Side-chain changes in a minibinder against the thioesterase PaaI

The target was the hydroxyphenylacetyl-CoA thioesterase PaaI from Actinomycetes.

Target sequence: MFEADPASRGLGMELLEAAGGSAVVRMTVTAEMVNGHGIAHGGYVFTLADTAFACACNSYGPVTVAAGADISFTAPAQEGDVLTATAHERTRYGRSGIYDVTVMRGETVIAEFRGRSRVIKDTSE

Starting binder sequence: NRLLAFLRAHPAEQGKRMSLETDFEEDDGDTIAIRTIRIYRYDDDGNEILLGELTYTVRYPSASHN

A model of the two together, with the target as the first chain:
Amino acid sequence: MFEADPASRGLGMELLEAAGGSAVVRMTVTAEMVNGHGIAHGGYVFTLADTAFACACNSYGPVTVAAGADISFTAPAQEGDVLTATAHERTRYGRSGIYDVTVMRGETVIAEFRGRSRVIKDTSE
Amino acid sequence: NRLLAFLRAHPAEQGKRMSLETDFEEDDGDTIAIRTIRIYRYDDDGNEILLGELTYTVRYPSASHN
């Protein structure tokens, strides 16, 4: 699933782990990702967290997409920072799931993300 | 790309929030996901201020799939 996602590969994301409703994705902040003040654009941090969420919820097999998500930015990220997004399932119920993702630079929390998933196909293609 | 331009307009500054909401529809067996991304900040009184919004559509086909 991750290997077939051109957007994730185009941003230099590395899937470190994906199994059992959990995932770990790493990304280095590049010069193209920061604004004129050296702060990473929110969309790149969001995409990193969303990628980890997608890998986690799709780890079970059925095709699963985001029904909703929220991210709160708690510290800025700058060029050269290595960001790690760690996704964990909170619960699954019916066709739905809730997953939390924390984006870290070392021990500093950059963002906290909650995703709500929805199974749209019972098996992956 | 409108999505990329939208995301680049809003730095990930402390205190900002982004949300994604999806409305699902069905069209001839396909799943249609209508997605809205919103970006917010908070003022000194704690009120949420909408900074930007983008809506876009993704189709997930189901044809010939078993």

All structures and binding effects described here were predicted by computation, not measured in a laboratory.

In the first trial, the predicted affinity of the F24→Y variant sank below that of the starting design. F24, on the binder's first strand, had rested against target V65, A67 and R118. The variant could not be placed reliably on the target, so a cost for burying the added hydroxyl remained only a conjecture.

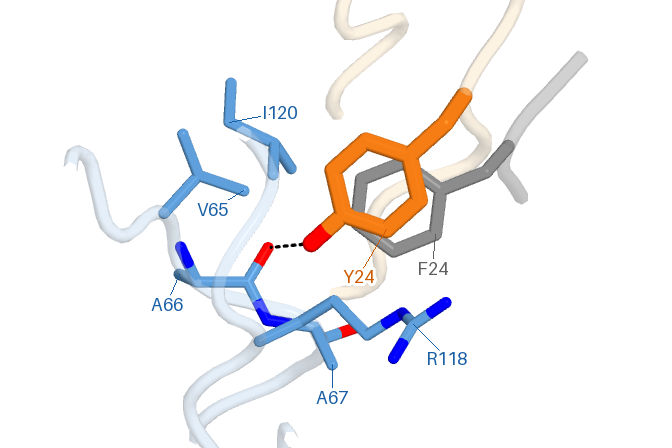
F24→Y, with the old side chain in gray, the new one in orange, and target V65, A66, A67, R118 and I120 in blue. Dashes in these pictures mark polar contacts in a single prediction; the text follows the consensus of the predictions, so the two can differ.

The mutation T22→V brought a large predicted gain in complex formation. On the same strand, threonine had hydrogen-bonded to the backbone of target A66 and paired through its main chain with A67. Valine gave up those bonds but still touched A67. Binder L20 also reached target G68, while binder E21 lost its salt bridge to target R116. This alanine-rich patch apparently suited a methyl group better than a hydroxyl, and V22 was carried forward.

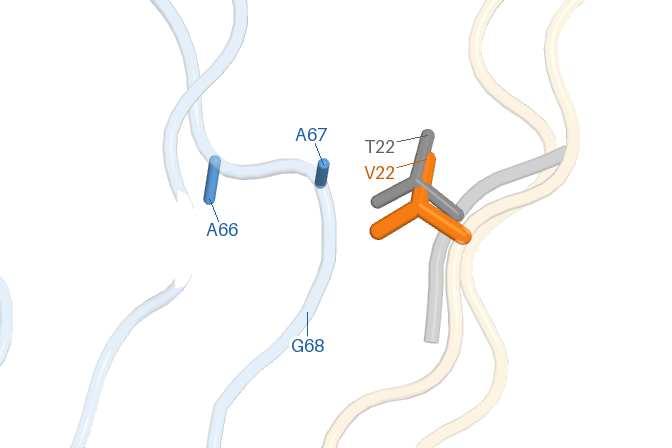
T22→V beside target A66, A67 and G68.

Against the target, the T31→N form was predicted to perform far worse than the best design so far. Threonine, on the second strand, had only grazed target I120, and asparagine made no lasting contact. Other contacts shifted, with binder Y60 leaving target V65, for example. Since β-branched threonine favors strands more than asparagine does, the cost may have arisen in the binder's own sheet.

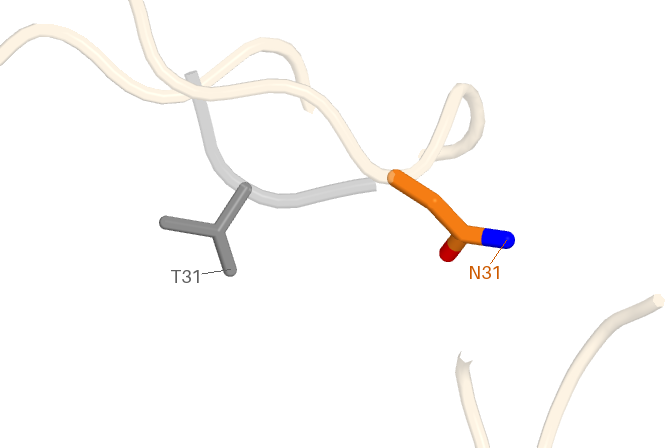
T31→N, with the old binder laid onto the new pose and no target residue near enough to draw.

The modelled affinity of the Q14→P variant rose above that of the best design so far. In the loop before the first strand, glutamine had touched only target T74, whereas proline lay against T74, A75 and P76. Its ring probably fitted this target loop more closely and may also have stiffened the binder's own. P14 was kept alongside V22.

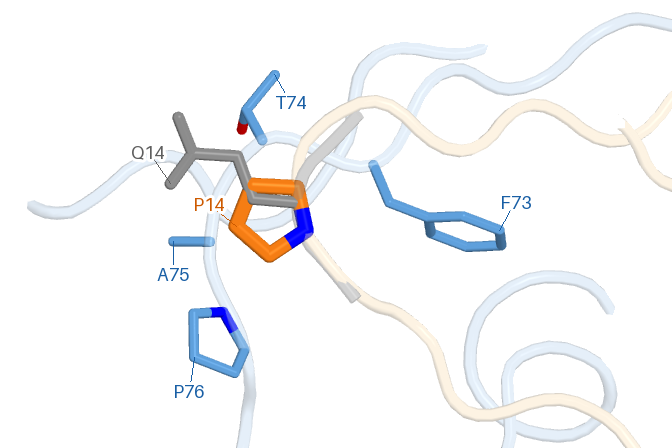
Q14→P beside target F73, T74, A75 and P76.

For L20→Y, the computed consequence was a large loss in complex formation. Leucine, on the first strand, had touched target A69 and paired with its backbone. Tyrosine preserved this, added contacts with target F46, A66 and G68, and hydrogen-bonded to D50. The richer contacts did not explain the loss, although crowding by the rigid ring was one possibility.

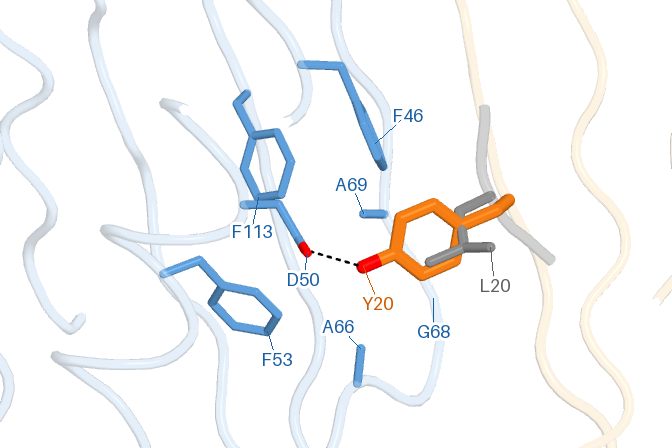
L20→Y among target residues including F46, D50, A66, G68 and A69.

The L20→F form was predicted to perform far worse than the best design so far. Phenylalanine reached target F46, A66, G68 and A69 as tyrosine had, without the bond to D50. Farther away, binder L7 and R8 lost hydrogen bonds to the backbones of target G43 and E32, and binder P11 left target I39. Because removing the hydroxyl brought no rescue, the ring itself seemed to be the difficulty.

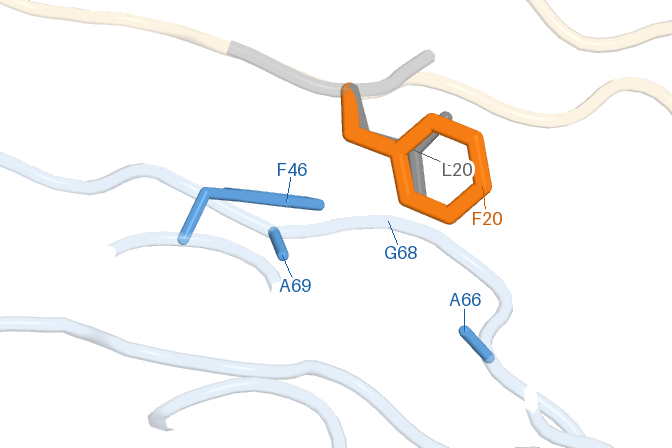
L20→F beside target F46, A66, G68 and A69.

With L7→F, the expected affinity fell below that of the best design so far. Leucine, in the binder's helix, had sat against target G43 and shared a backbone hydrogen bond with it. Phenylalanine retained the contact but lost the bond. Glycine allows a very close approach, which the larger ring may have obstructed.

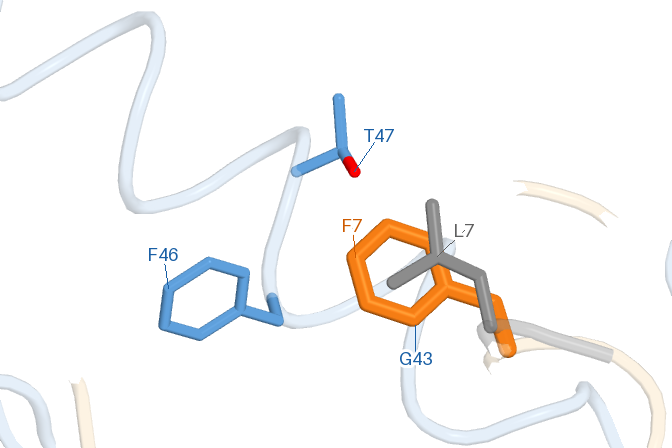
L7→F beside target G43, F46 and T47.

The mutation P11→W caused a large predicted loss in complex formation. Proline, in the loop after the helix, had leaned on target I39. Tryptophan met target N35 instead, and binder M18 lost its contact with target G42. Exchanging a compact, constrained residue for a bulky one probably disturbed the seating of the loop.

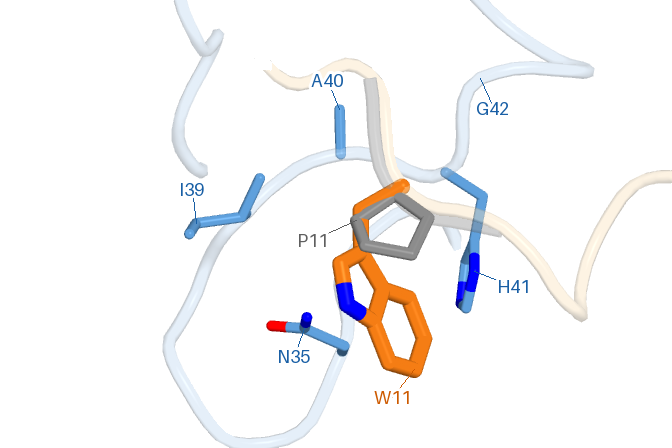
P11→W beside target N35, I39, A40, H41 and G42.

In the predictions, the R8→K form performed on a par with the best design so far. At this helix position, lysine preserved arginine's contacts with target H41 and Y44 and its main-chain hydrogen bond to H41. It lacked the hydrogen bonds to target Y44 and the E32 backbone, which suggested that these contributed little on balance. R8 stayed.

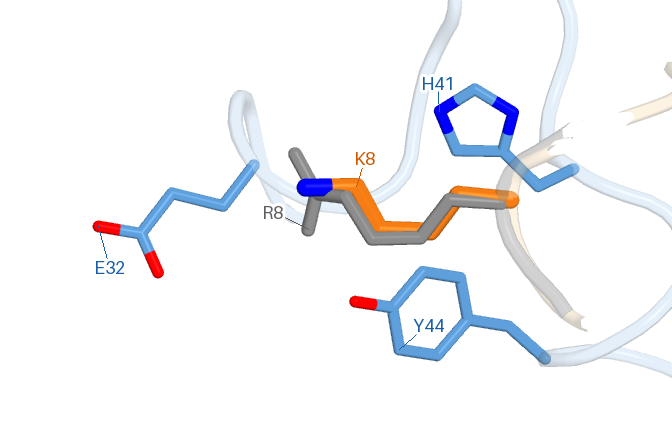
R8→K beside target E32, H41 and Y44.

The computed affinity of the L20→W variant sank far below that of the best design so far. Tryptophan maintained leucine's interactions with target A69 and also reached F46 and D50, but binder P11 and M18 parted from target I39 and G42, respectively. Every aromatic residue tried here had now fared badly, consistent with a space too confined for a ring.

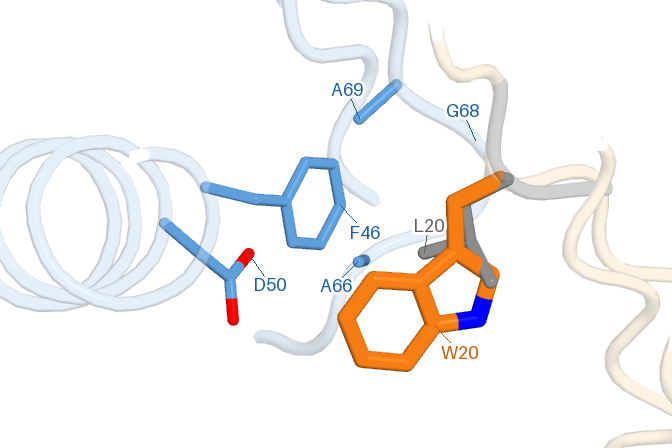
L20→W beside target F46, D50, A66, G68 and A69.

For R35→V, the predicted consequence was a large loss in complex formation. Arginine had just brushed target A66 from the second strand, and valine had no persistent partner on the target. Binder L20 gained contact with target F46, and binder V22 a backbone bond to target A67. These changes left the loss unexplained, though the long, charged side chain may have had a role within the binder.

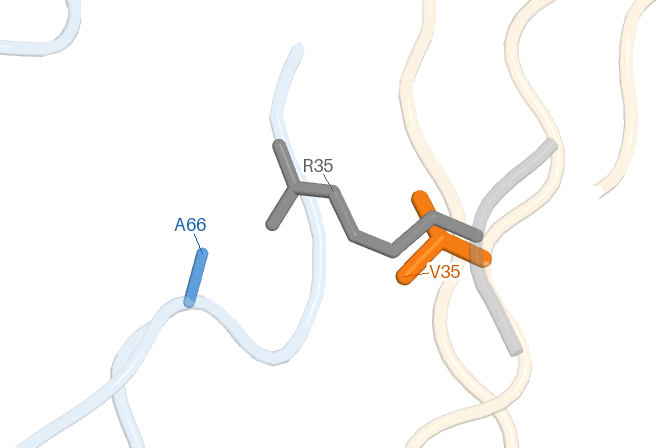
R35→V beside target A66.

Against the target, the F24→W form was modelled as far worse than the best design so far. Where phenylalanine had spanned target V65, A67 and R118, tryptophan held only R118. The larger indole apparently could not settle onto the nonpolar part of this patch. Together with the tyrosine result, this pointed to a close match for the plain phenyl ring.

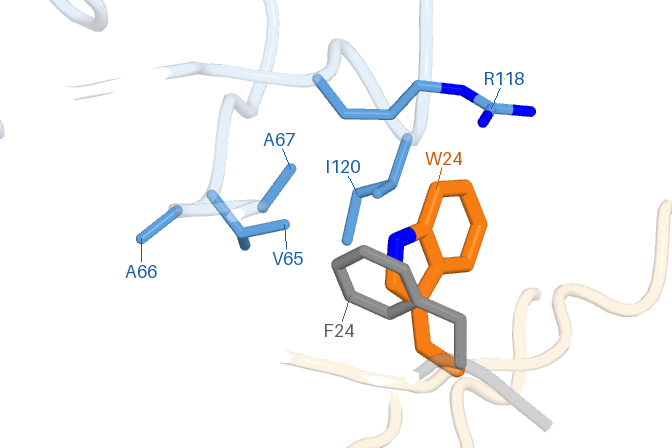
F24→W beside target V65, A66, A67, R118 and I120.

The predicted affinity of the L7→H variant dropped below that of the best design so far. Like phenylalanine, histidine stayed against target G43 but lost the backbone hydrogen bond. Rings of quite different polarity had behaved alike, which implicated their shape.

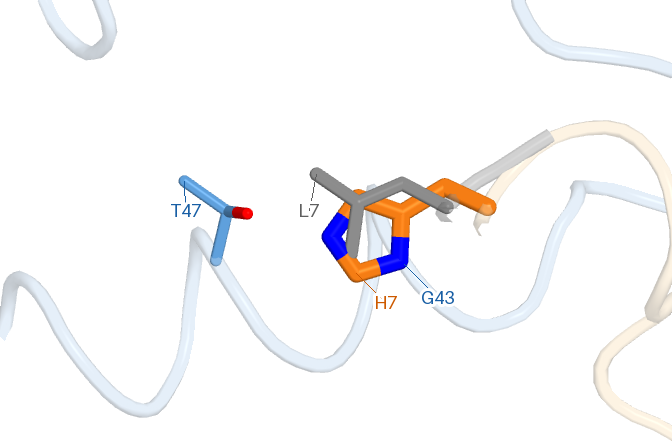
L7→H beside target G43 and T47.

The mutation I37→L produced a computed gain in complex formation. Isoleucine, on the second strand, had made no sustained contact with the target, whereas leucine reached target F46. Moving the branch point outward probably brought the same nonpolar volume within range of that ring. The gain came although binder R8 and G15 lost hydrogen bonds to target Y44 and F73, and binder M18 left target G42. L37 was carried forward with V22 and P14.

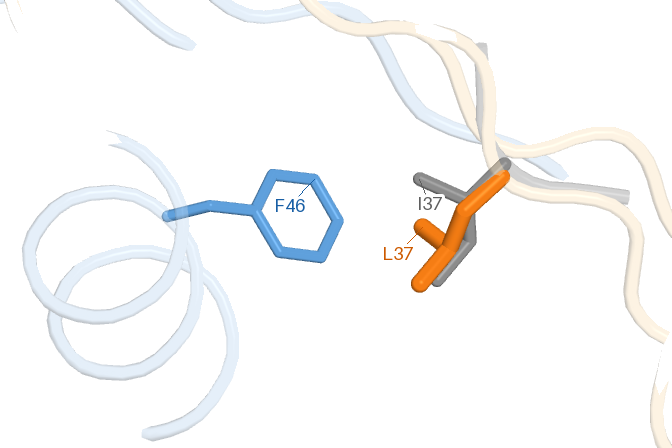
I37→L beside target F46.

The H65→Q form was expected to perform about as well as the best design so far. Neither residue engaged the target consistently from the binder's C-terminal tail, which probably explained the indifference. H65 was retained.

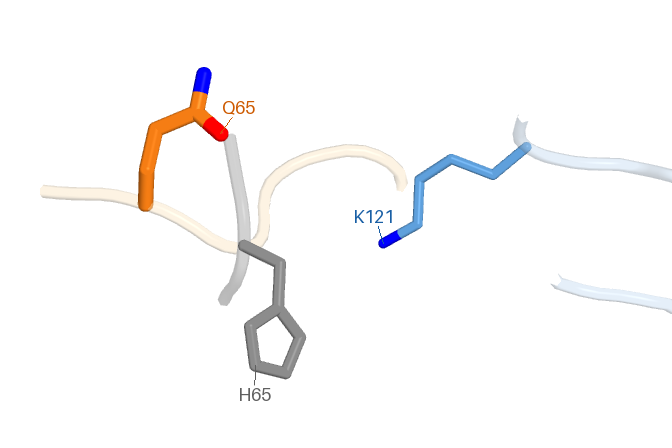
H65→Q near target K121.

With S19→A, the modelled affinity stayed level with that of the best design so far. Serine and alanine alike only skimmed target A69 and D70 from the first strand. The hydroxyl appeared dispensable, but its removal offered no advantage and was not adopted.

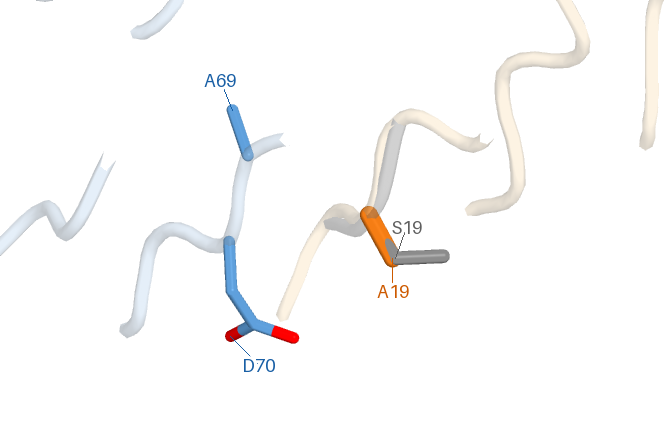
S19→A beside target A69 and D70.

Tried again with L37 present, P11→W gave a predicted loss in complex formation. This time tryptophan kept proline's contact with target I39 while adding N35. Binder R8 and G15 recovered their hydrogen bonds and binder A63 met target K121, but binder A12 lost target V45. Keeping I39 may have made the penalty milder than before, yet proline still seemed to fit the loop better.

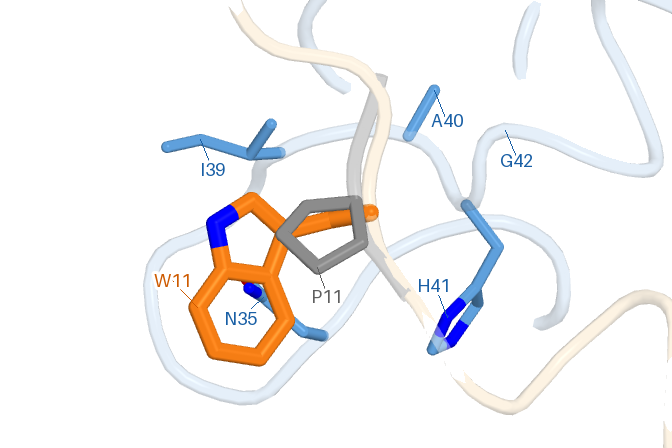
P11→W with target N35, I39, A40, H41 and G42.

The R8→K form, also revisited, was predicted to perform on a par with the best design so far. Arginine already lacked its side-chain hydrogen bonds to the target in this design, and lysine reproduced the remaining interactions with target H41 and Y44. The long aliphatic stem common to both residues probably sufficed. R8 again stayed.

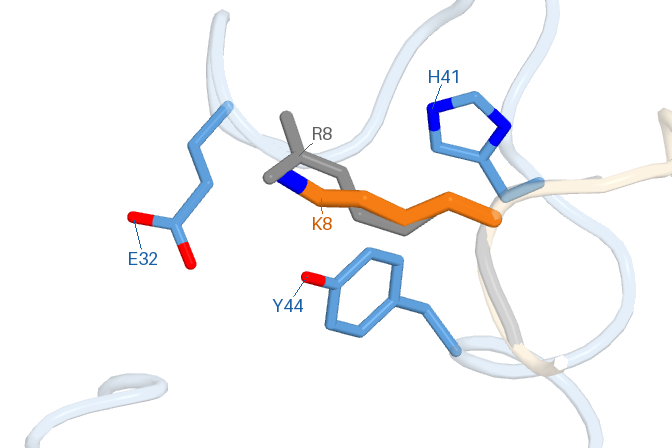
R8→K with target E32, H41 and Y44.

The computed affinity of the A12→R variant sank far below that of the best design so far. This loop alanine had nestled against target V45 and F73 and formed a backbone hydrogen bond with A40. Arginine lost all of these and lay against target A40 and H41 instead. Binder H10 also lost its backbone bond to target G42, and binder L4 and P11 left target Y44 and I39. The long, charged side chain presumably could not occupy alanine's niche and displaced the loop.

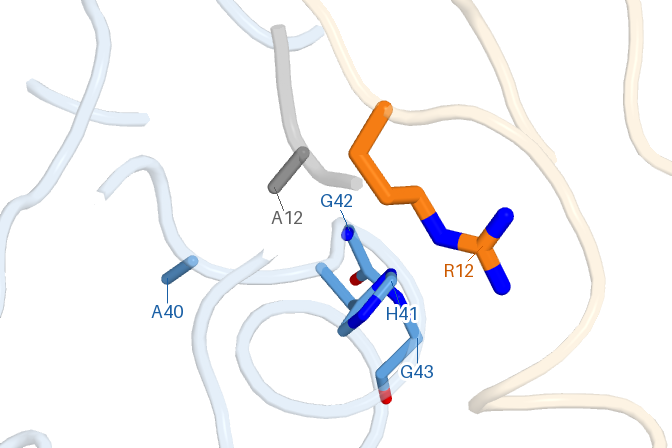
A12→R beside target A40, H41, G42 and G43, with the old binder laid onto the new pose.

The best design overall carried Q14→P/T22→V/I37→L. It was predicted to bind far better than the starting design, and its interface was modelled with confidence.

Final binder sequence: NRLLAFLRAHPAEPGKRMSLEVDFEEDDGDTIAIRTLRIYRYDDDGNEILLGELTYTVRYPSASHN

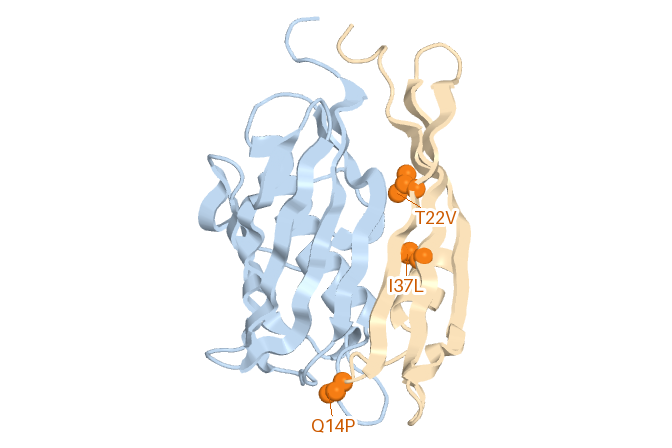
The whole final complex, with the target in pale blue, the binder in pale orange and the side chains that differ from the start as orange spheres.

Taken together, the predictions favored a binder whose first strand paired with the target's, with K16, M18 and L20 bonding to the backbones of target F73, I71 and A69. Along this edge they preferred nonpolar side chains of fitting size: valine at binder position 22 against target A67, leucine at 20 against A69, and phenylalanine at 24 across V65, A67 and R118. Leucine at binder position 37 joined M18 against target F46. The final model also placed binder R17 in a salt bridge with target D70 and binder Y60 against target V65 and I120, although neither was varied.

In the binder's helix and adjoining loop, the predictions favored close approach: leucine at 7 over target G43, proline at 11 against I39, alanine at 12 against V45 and F73, and proline at 14 along T74 to P76. Either arginine or lysine served at binder position 8, and positions 19 and 65 tolerated the mutations tried.

The predictions disfavored aromatic rings at binder positions 7, 11 and 20, an enlarged ring at 24, and arginine at 12. They also disfavored asparagine for T31 and valine for R35, although both binder residues scarcely met the target. Additional contacts and hydrogen bonds were an unreliable guide, and the predicted gains came from compact nonpolar side chains that appeared to fit the available space.